Client: The target is DNA-3-methyladenine glycosylase from Kocuria: MPTAEAAHCSSDAPSCTDRPRADPSVLLSPVLCADGRLRCPWALSTPDVLDDHDTSWGIRPQLRSEWFRALSLEILQAGLAPGASVSRLPALEEVFSCFDPRIVAGLDDDAVDELLLDRRLIRNRAKLTAVVVAARAVRSWSGEDWQRELEPAEGTDHVQAVAGRLREHGLVHAGPGTIARLLARTGMTPGHLDGCFRC

My starting design is a 78-residue minibinder: GDDEDDDEEDDEDDEYDREEQVMFELFVMAMALNGGKMSEDTLEEFEEELGELFGDDEEILEFIEEFIEILREKIRRR

Backbone model:
Amino acid sequence: MPTAEAAHCSSDAPSCTDRPRADPSVLLSPVLCADGRLRCPWALSTPDVLDDHDTSWGIRPQLRSEWFRALSLEILQAGLAPGASVSRLPALEEVFSCFDPRIVAGLDDDAVDELLLDRRLIRNRAKLTAVVVAARAVRSWSGEDWQRELEPAEGTDHVQAVAGRLREHGLVHAGPGTIARLLARTGMTPGHLDGCFRC
Amino acid sequence: GDDEDDDEEDDEDDEYDREEQVMFELFVMAMALNGGKMSEDTLEEFEEELGELFGDDEEILEFIEEFIEILREKIRRR
């Protein structure tokens, strides 16, 4: 007790080596933050990620534009570090007309060419095109349609059920990771660990 | 060119820690398991996707395989 190392709190990055730990179960344990709250470990990546975790992630959308925004963010996020899409949200709101799927559905190849010149965006043609294709598929969906299409199905796991339904609507670009992120972001599956203050 | 989309991304990905990328992807996979039934077929699809993303890093691949086995055991115990 007299040689207590109390100054080494868990709010600092616990990894001394900056490589994956041998015990993957640490991903499933919330961390105590400086403000006294327990959070999912990924929440501390950047300020934009922290804000998204605390205010948006895991909350069920109400409006069609909010659902389409969630799908668009996760399409763009694929293969990138946490926060890649949300850090660009102000620019994405601007160029995608506040994620109105009826407007985004009208974008053509020339419009995508212009988006690829915009340094504020994730400048990947396949991803930007996938967002436009998604808009065309979902432009007539109400919030109730979104919830129904993202619900689990009997006899099939949740990710596979949603993948199958999205594929039937022409959304073939969403891999299992994108679908899992969409479900967690929208609260269709749990988005936060047990113990996280947002749980 | 859709075939060249990964080659068209700029250098912004170099600013992110690959360890953070894999940690988030594995977290999302675990949340999908907790939110409902997940089949071993779905775990295989996740593993394939992660192999495409991190296939050049053998230490990360070993970590991913260990995590997938943890999830596979949870599926079998349900």

How does it sit?

Consultant: Every structure and binding outcome here is computed rather than measured. The binder's second helix lays F24, F27 and V28 against a largely nonpolar target surface that includes W42, W57, A180 and L193. Its third helix runs past target D157, Q160, P176 and G79, and its fourth rests near target P24. In the acidic first helix, E9 reaches target N124 and K127.

Client: What do D5N and K37E do in the first round?

Consultant: Predicted binding is essentially unchanged, so the start remains the current lead. Position 5, in the first helix, stays clear of the target. Loop residue K37 only grazes target D157 and H158, whereas E37 forms a backbone hydrogen bond with H158. The binder also repositions and its Y16 leaves target A81, perhaps offsetting that gain.

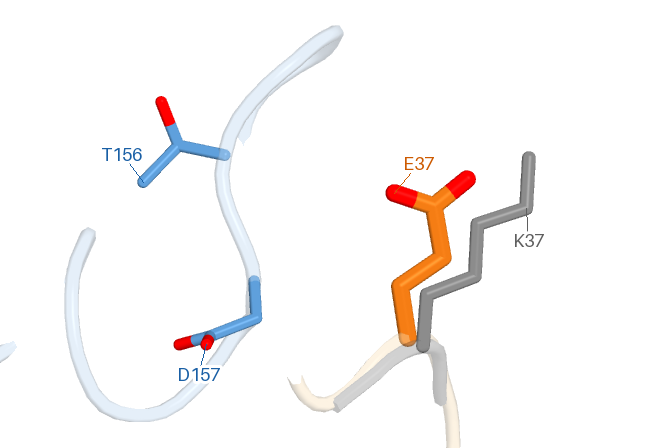
K37E near target T156 and D157, with the old side chain gray, the new one orange and target residues blue. In every panel, a dashed line is a polar contact in that particular model; the text follows the consensus of the predictions, so the two can differ.

Client: And D5E with E9D?

Consultant: The predicted effect is neutral, and neither is kept. Position 5 still makes no lasting contact. The shorter aspartate at 9 gives up the hydrogen bond to target N124 and the salt bridge to K127.

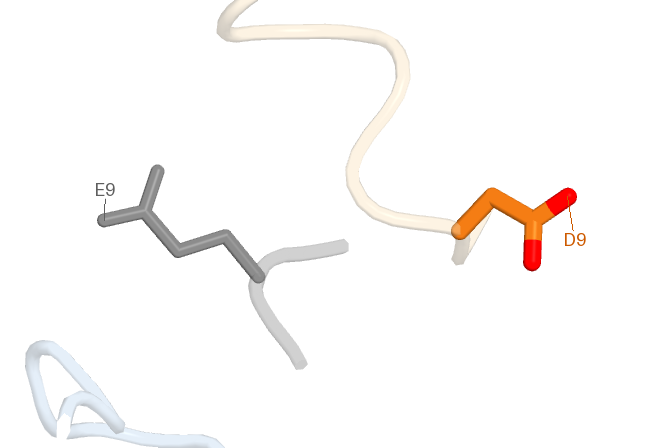
E9D, with the old binder laid onto the new pose and no target residue close enough to draw.

Client: What about E9D alone?

Consultant: It matches the current lead in silico and is not adopted. The same bonds disappear, as does binder Y16's contact with target A81. I infer that E9's polar contacts contribute little.

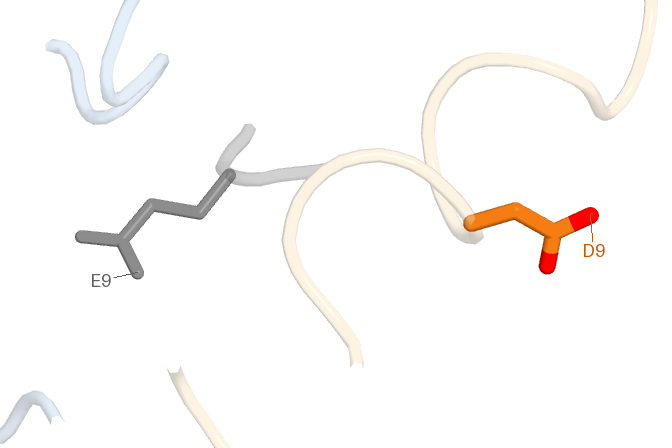
E9D alone, with the old binder laid onto the new pose and no target residue near enough to show.

Client: How do M31V and T42Q fare?

Consultant: Predicted binding is far weaker, so both are dropped. In the current lead, second-helix M31 lies against target L193, while third-helix T42 hydrogen-bonds to target D157 and Q160. The variant has no reliable placement, so its contacts cannot be read. Valine may be too short or glutamine too long, but the two cannot be separated.

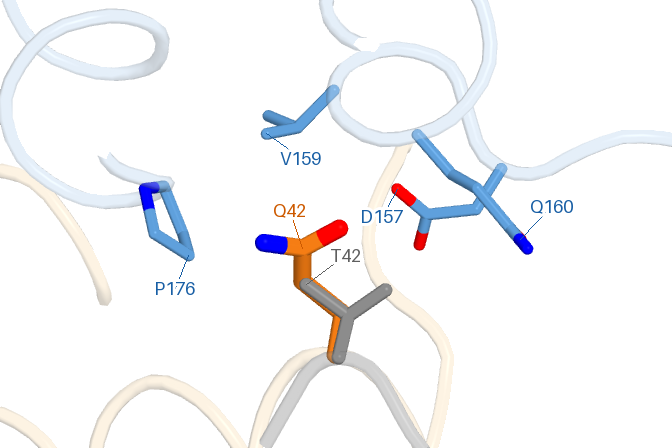
T42Q with target D157, V159, Q160 and P176.

Client: What happens with L53F?

Consultant: It outperforms the start in silico and becomes the current lead. In the third helix, leucine touches target G79, while phenylalanine covers A78 too. Those small residues leave the loop's backbone accessible, which probably suits a broad, flat ring.

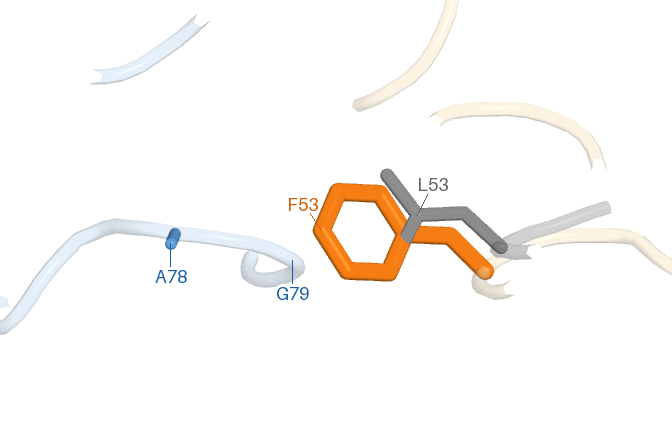
L53F beside target A78 and G79.

Client: And adding S39P and E73K?

Consultant: The predicted effect is negative, and both are discarded. Loop residue S39 hydrogen-bonds to target D157 through its backbone and side chain. Proline, with neither an amide hydrogen nor a hydroxyl, merely rests against it. Position 73, in the fourth helix, stays off the target, and the binder settles differently. The lost bonds are the likelier cause, though that is not isolated.

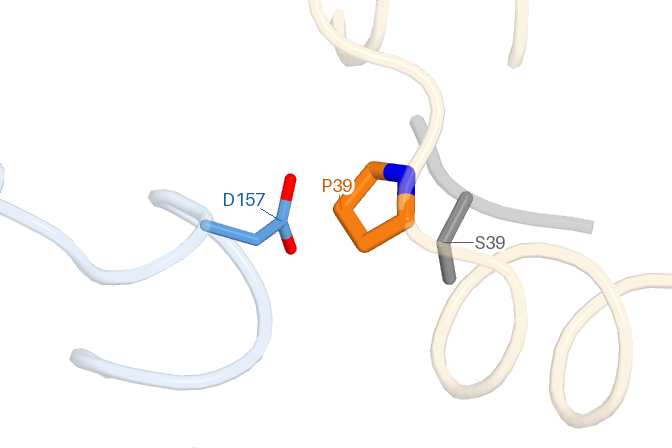
S39P next to target D157.

Client: How about A30H with G35N?

Consultant: Predicted binding is stronger, making this the current lead. Both sit in the second helix. Histidine keeps alanine's contact with target L28. Where glycine offers nothing, asparagine leans on target P190 and hydrogen-bonds to its backbone. Binder F63 also gains contact with target R21 and A22. The asparagine's amide is a plausible contributor, but the credit belongs to the pair.

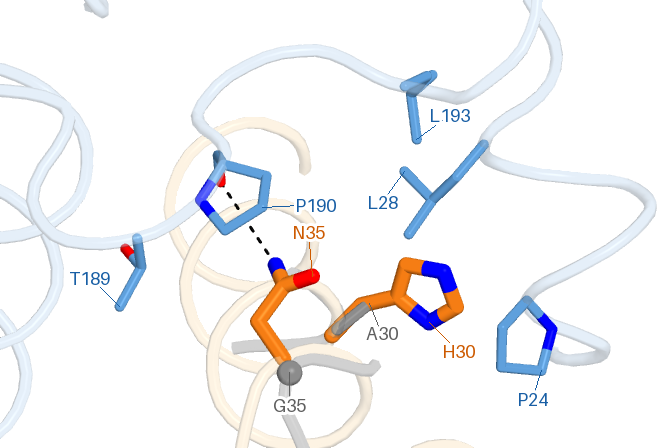
A30H and G35N with target P24, L28, T189, P190 and L193.

Client: What do E20H and E49V give?

Consultant: The pair underperforms badly in silico and is set aside. Second-helix E20 hydrogen-bonds to target S45; histidine touches S45 and P82 without that bond. Third-helix E49 lies along target P176 and accepts a hydrogen bond from G177's backbone, which valine cannot do. It scarcely reaches P176, and the binder moves. Either lost bond may matter, or both.

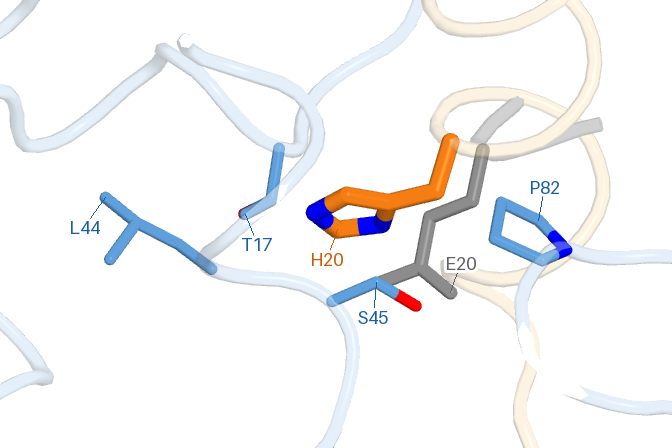
E20H among target T17, L44, S45 and P82.

Client: And F24M with F53Q?

Consultant: The predicted effect is strongly negative, so the current lead stands. Binder F24 nestles among target W42, W57, P82 and R181, whereas methionine keeps only the tryptophans. Polar glutamine at 53 loses target A78 and just brushes G79. The binder sits differently too. Both rings probably supply surface that flexible chains cannot match, though their shares are unknown.

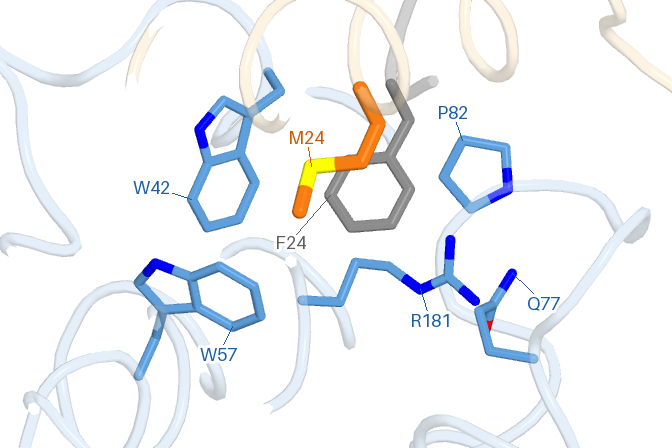
F24M with target W42, W57, Q77, P82 and R181.

Client: What comes of D10N and D41S?

Consultant: Predicted binding holds level, and neither carries forward. First-helix position 10 loses a faint touch on target L80. In the third helix, serine turns a glancing contact with target Q160 into a hydrogen bond. Binder F63 and F67 meanwhile lose target R21 and L27, respectively, so gains and losses may cancel.

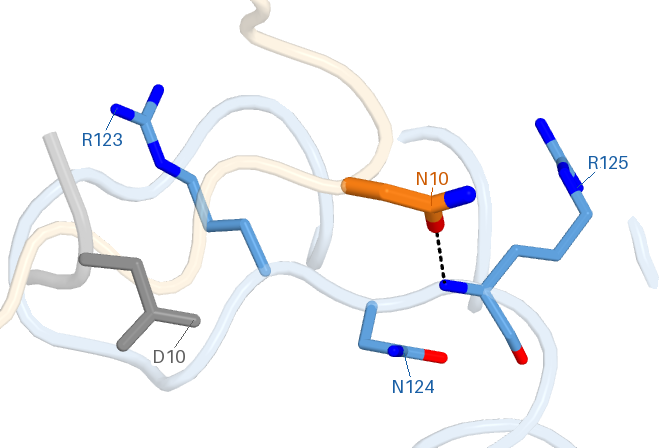
D10N near target R123, N124 and R125, with the old binder laid onto the new pose.

Client: What about E8Q and E9Y?

Consultant: There is no real difference in silico, so the current lead stays. Neither first-helix glutamate holds the target in this design, and their replacements only skim target R123, probably too lightly to matter.

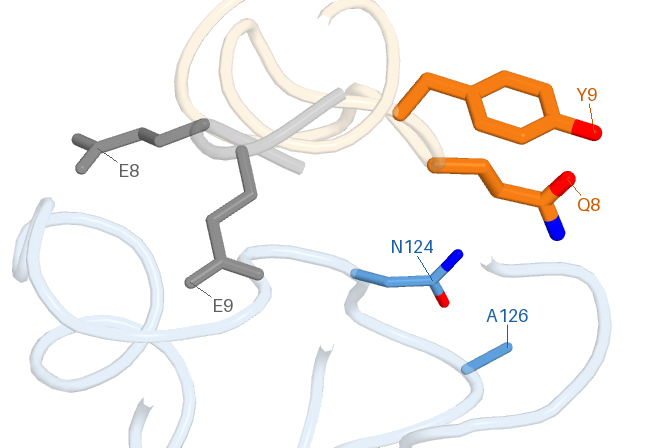
E9Y and E8Q near target N124 and A126, with the old binder laid onto the new pose.

Client: And E8I with F63D?

Consultant: The predicted effect is negligible, and both are left out. Isoleucine gains a contact with target R123. In the fourth helix, F63 lies against target R21, A22 and L27, while the smaller, charged aspartate hardly reaches A22. Either that ring is dispensable or the isoleucine compensates.

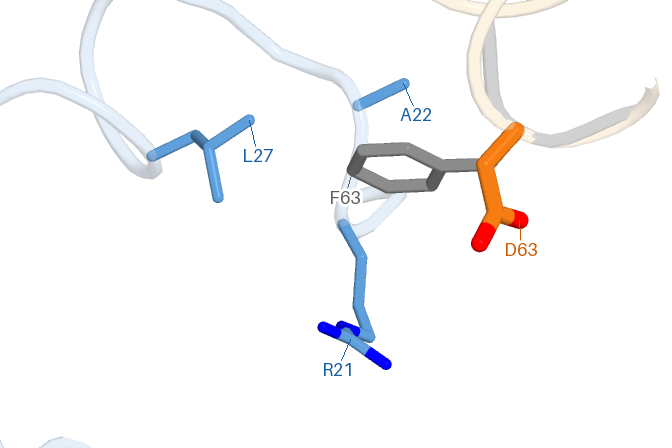
F63D with target R21, A22 and L27.

Client: How do V28I and G36A turn out?

Consultant: Together they outperform the current lead in silico and replace it. Isoleucine keeps valine's contacts with target A180 and R181, and its extra carbon brings W57 within reach. In the loop, glycine has no lasting contact, but alanine touches target H158 and forms a backbone hydrogen bond with it. Binder E25 loses its salt bridge to target R181. A snugger fit may outweigh that, though neither change is isolated.

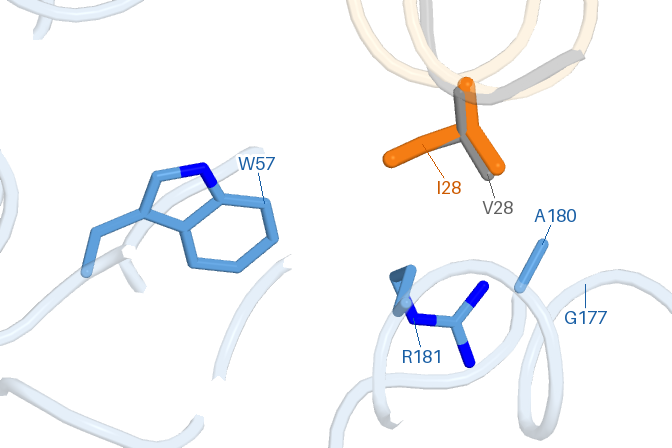
V28I with target W57, G177, A180 and R181.

Client: What does F67I do?

Consultant: Predicted binding stays about the same, so F67 remains. This fourth-helix position keeps target P24 and trades L28 for A22, while binder F27 and H30 pick up contacts nearby. The spot seems to accept either hydrophobic shape.

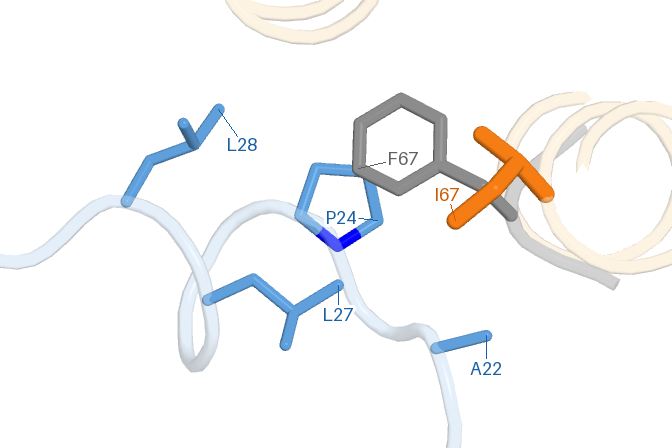
F67I with target A22, P24, L27 and L28.

Client: And M23F with F46Y?

Consultant: This variant underperforms in silico and is not retained. Second-helix M23 touches target L27, and phenylalanine adds P41 and W42. In the third helix, tyrosine keeps phenylalanine's contacts with target P176 and G177. However, the binder shifts, its E49 leaving target P176 and its F63 leaving A22. The added bulk may disturb the overall fit.

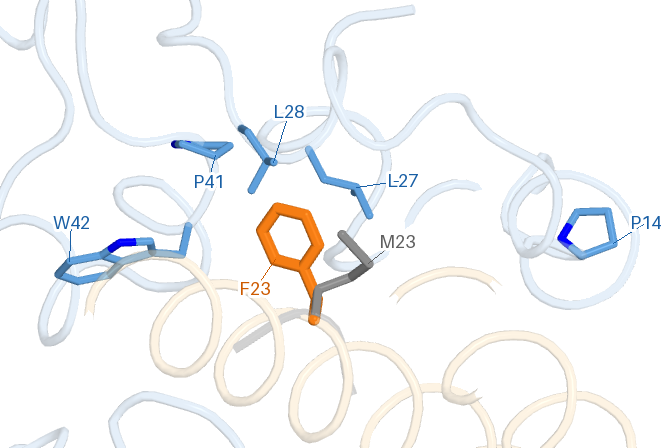
M23F with target P14, L27, L28, P41 and W42.

Client: What about K37F and L71I?

Consultant: Predicted binding is weaker, so neither is taken up. Phenylalanine presses against target D157, which lysine only grazes, and fourth-helix position 71 gains a faint touch on target P24. Binder A36 loses its backbone bond to target H158. A greasy ring beside an aspartate may unsettle the loop, although L71I could contribute.

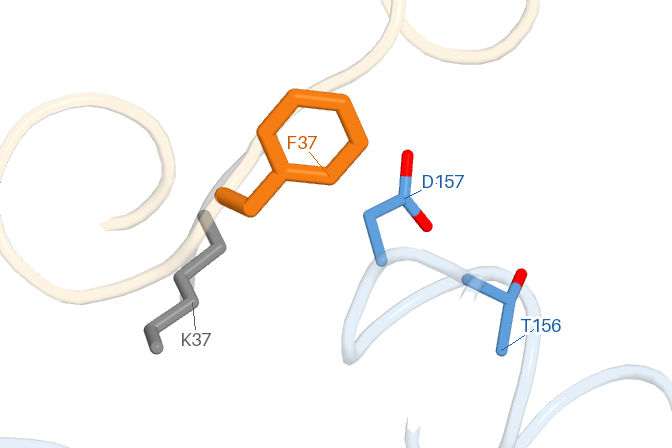
K37F near target T156 and D157.

Client: Which design is best overall?

Consultant: The one carrying L53F, A30H, G35N, V28I and G36A: GDDEDDDEEDDEDDEYDREEQVMFELFIMHMALNNAKMSEDTLEEFEEELGEFFGDDEEILEFIEEFIEILREKIRRR

Its predicted binding is far stronger than the start's, and its interface is modelled with confidence.

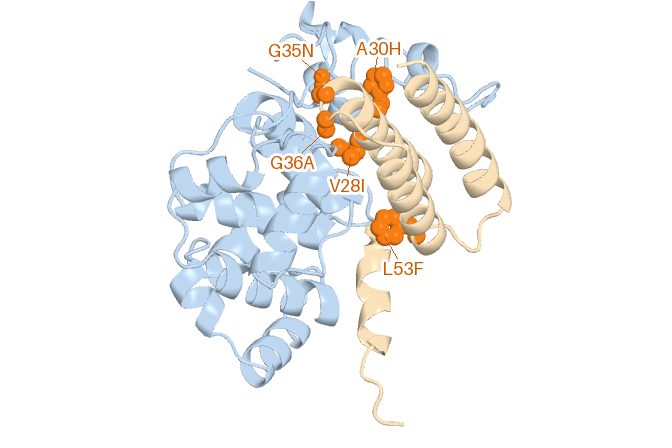
The final complex, with the target pale blue, the binder pale orange and side chains that differ from the start as orange spheres.

Client: So what does this target want from a binder?

Consultant: The predictions favor a hydrophobic second helix, with F24, F27, I28 and M31 covering target W42, W57, A180 and P190 through L193. They also favor an aromatic ring at binder position 53 over target A78 and G79, the only gain traced to a single change.

Around that center, they favor side chains that hydrogen-bond: binder E20 to target S45, E49 to G177's backbone, and S39 and T42 to D157. Small A36 fits against target H158, while H30 and N35 meet target L28 and P190. These preferences mostly come from paired changes, so individual contributions are uncertain. Binder positions 5, 8, 9, 10 and 67 look tolerant.

The predictions argue against removing the rings at 24 and 53 together, giving up those hydrogen bonds, or pairing a shorter 31 with a longer 42. They also discourage the combinations that add bulk at 23 and 46 or put a ring at 37, where extra contacts come with weaker predicted binding.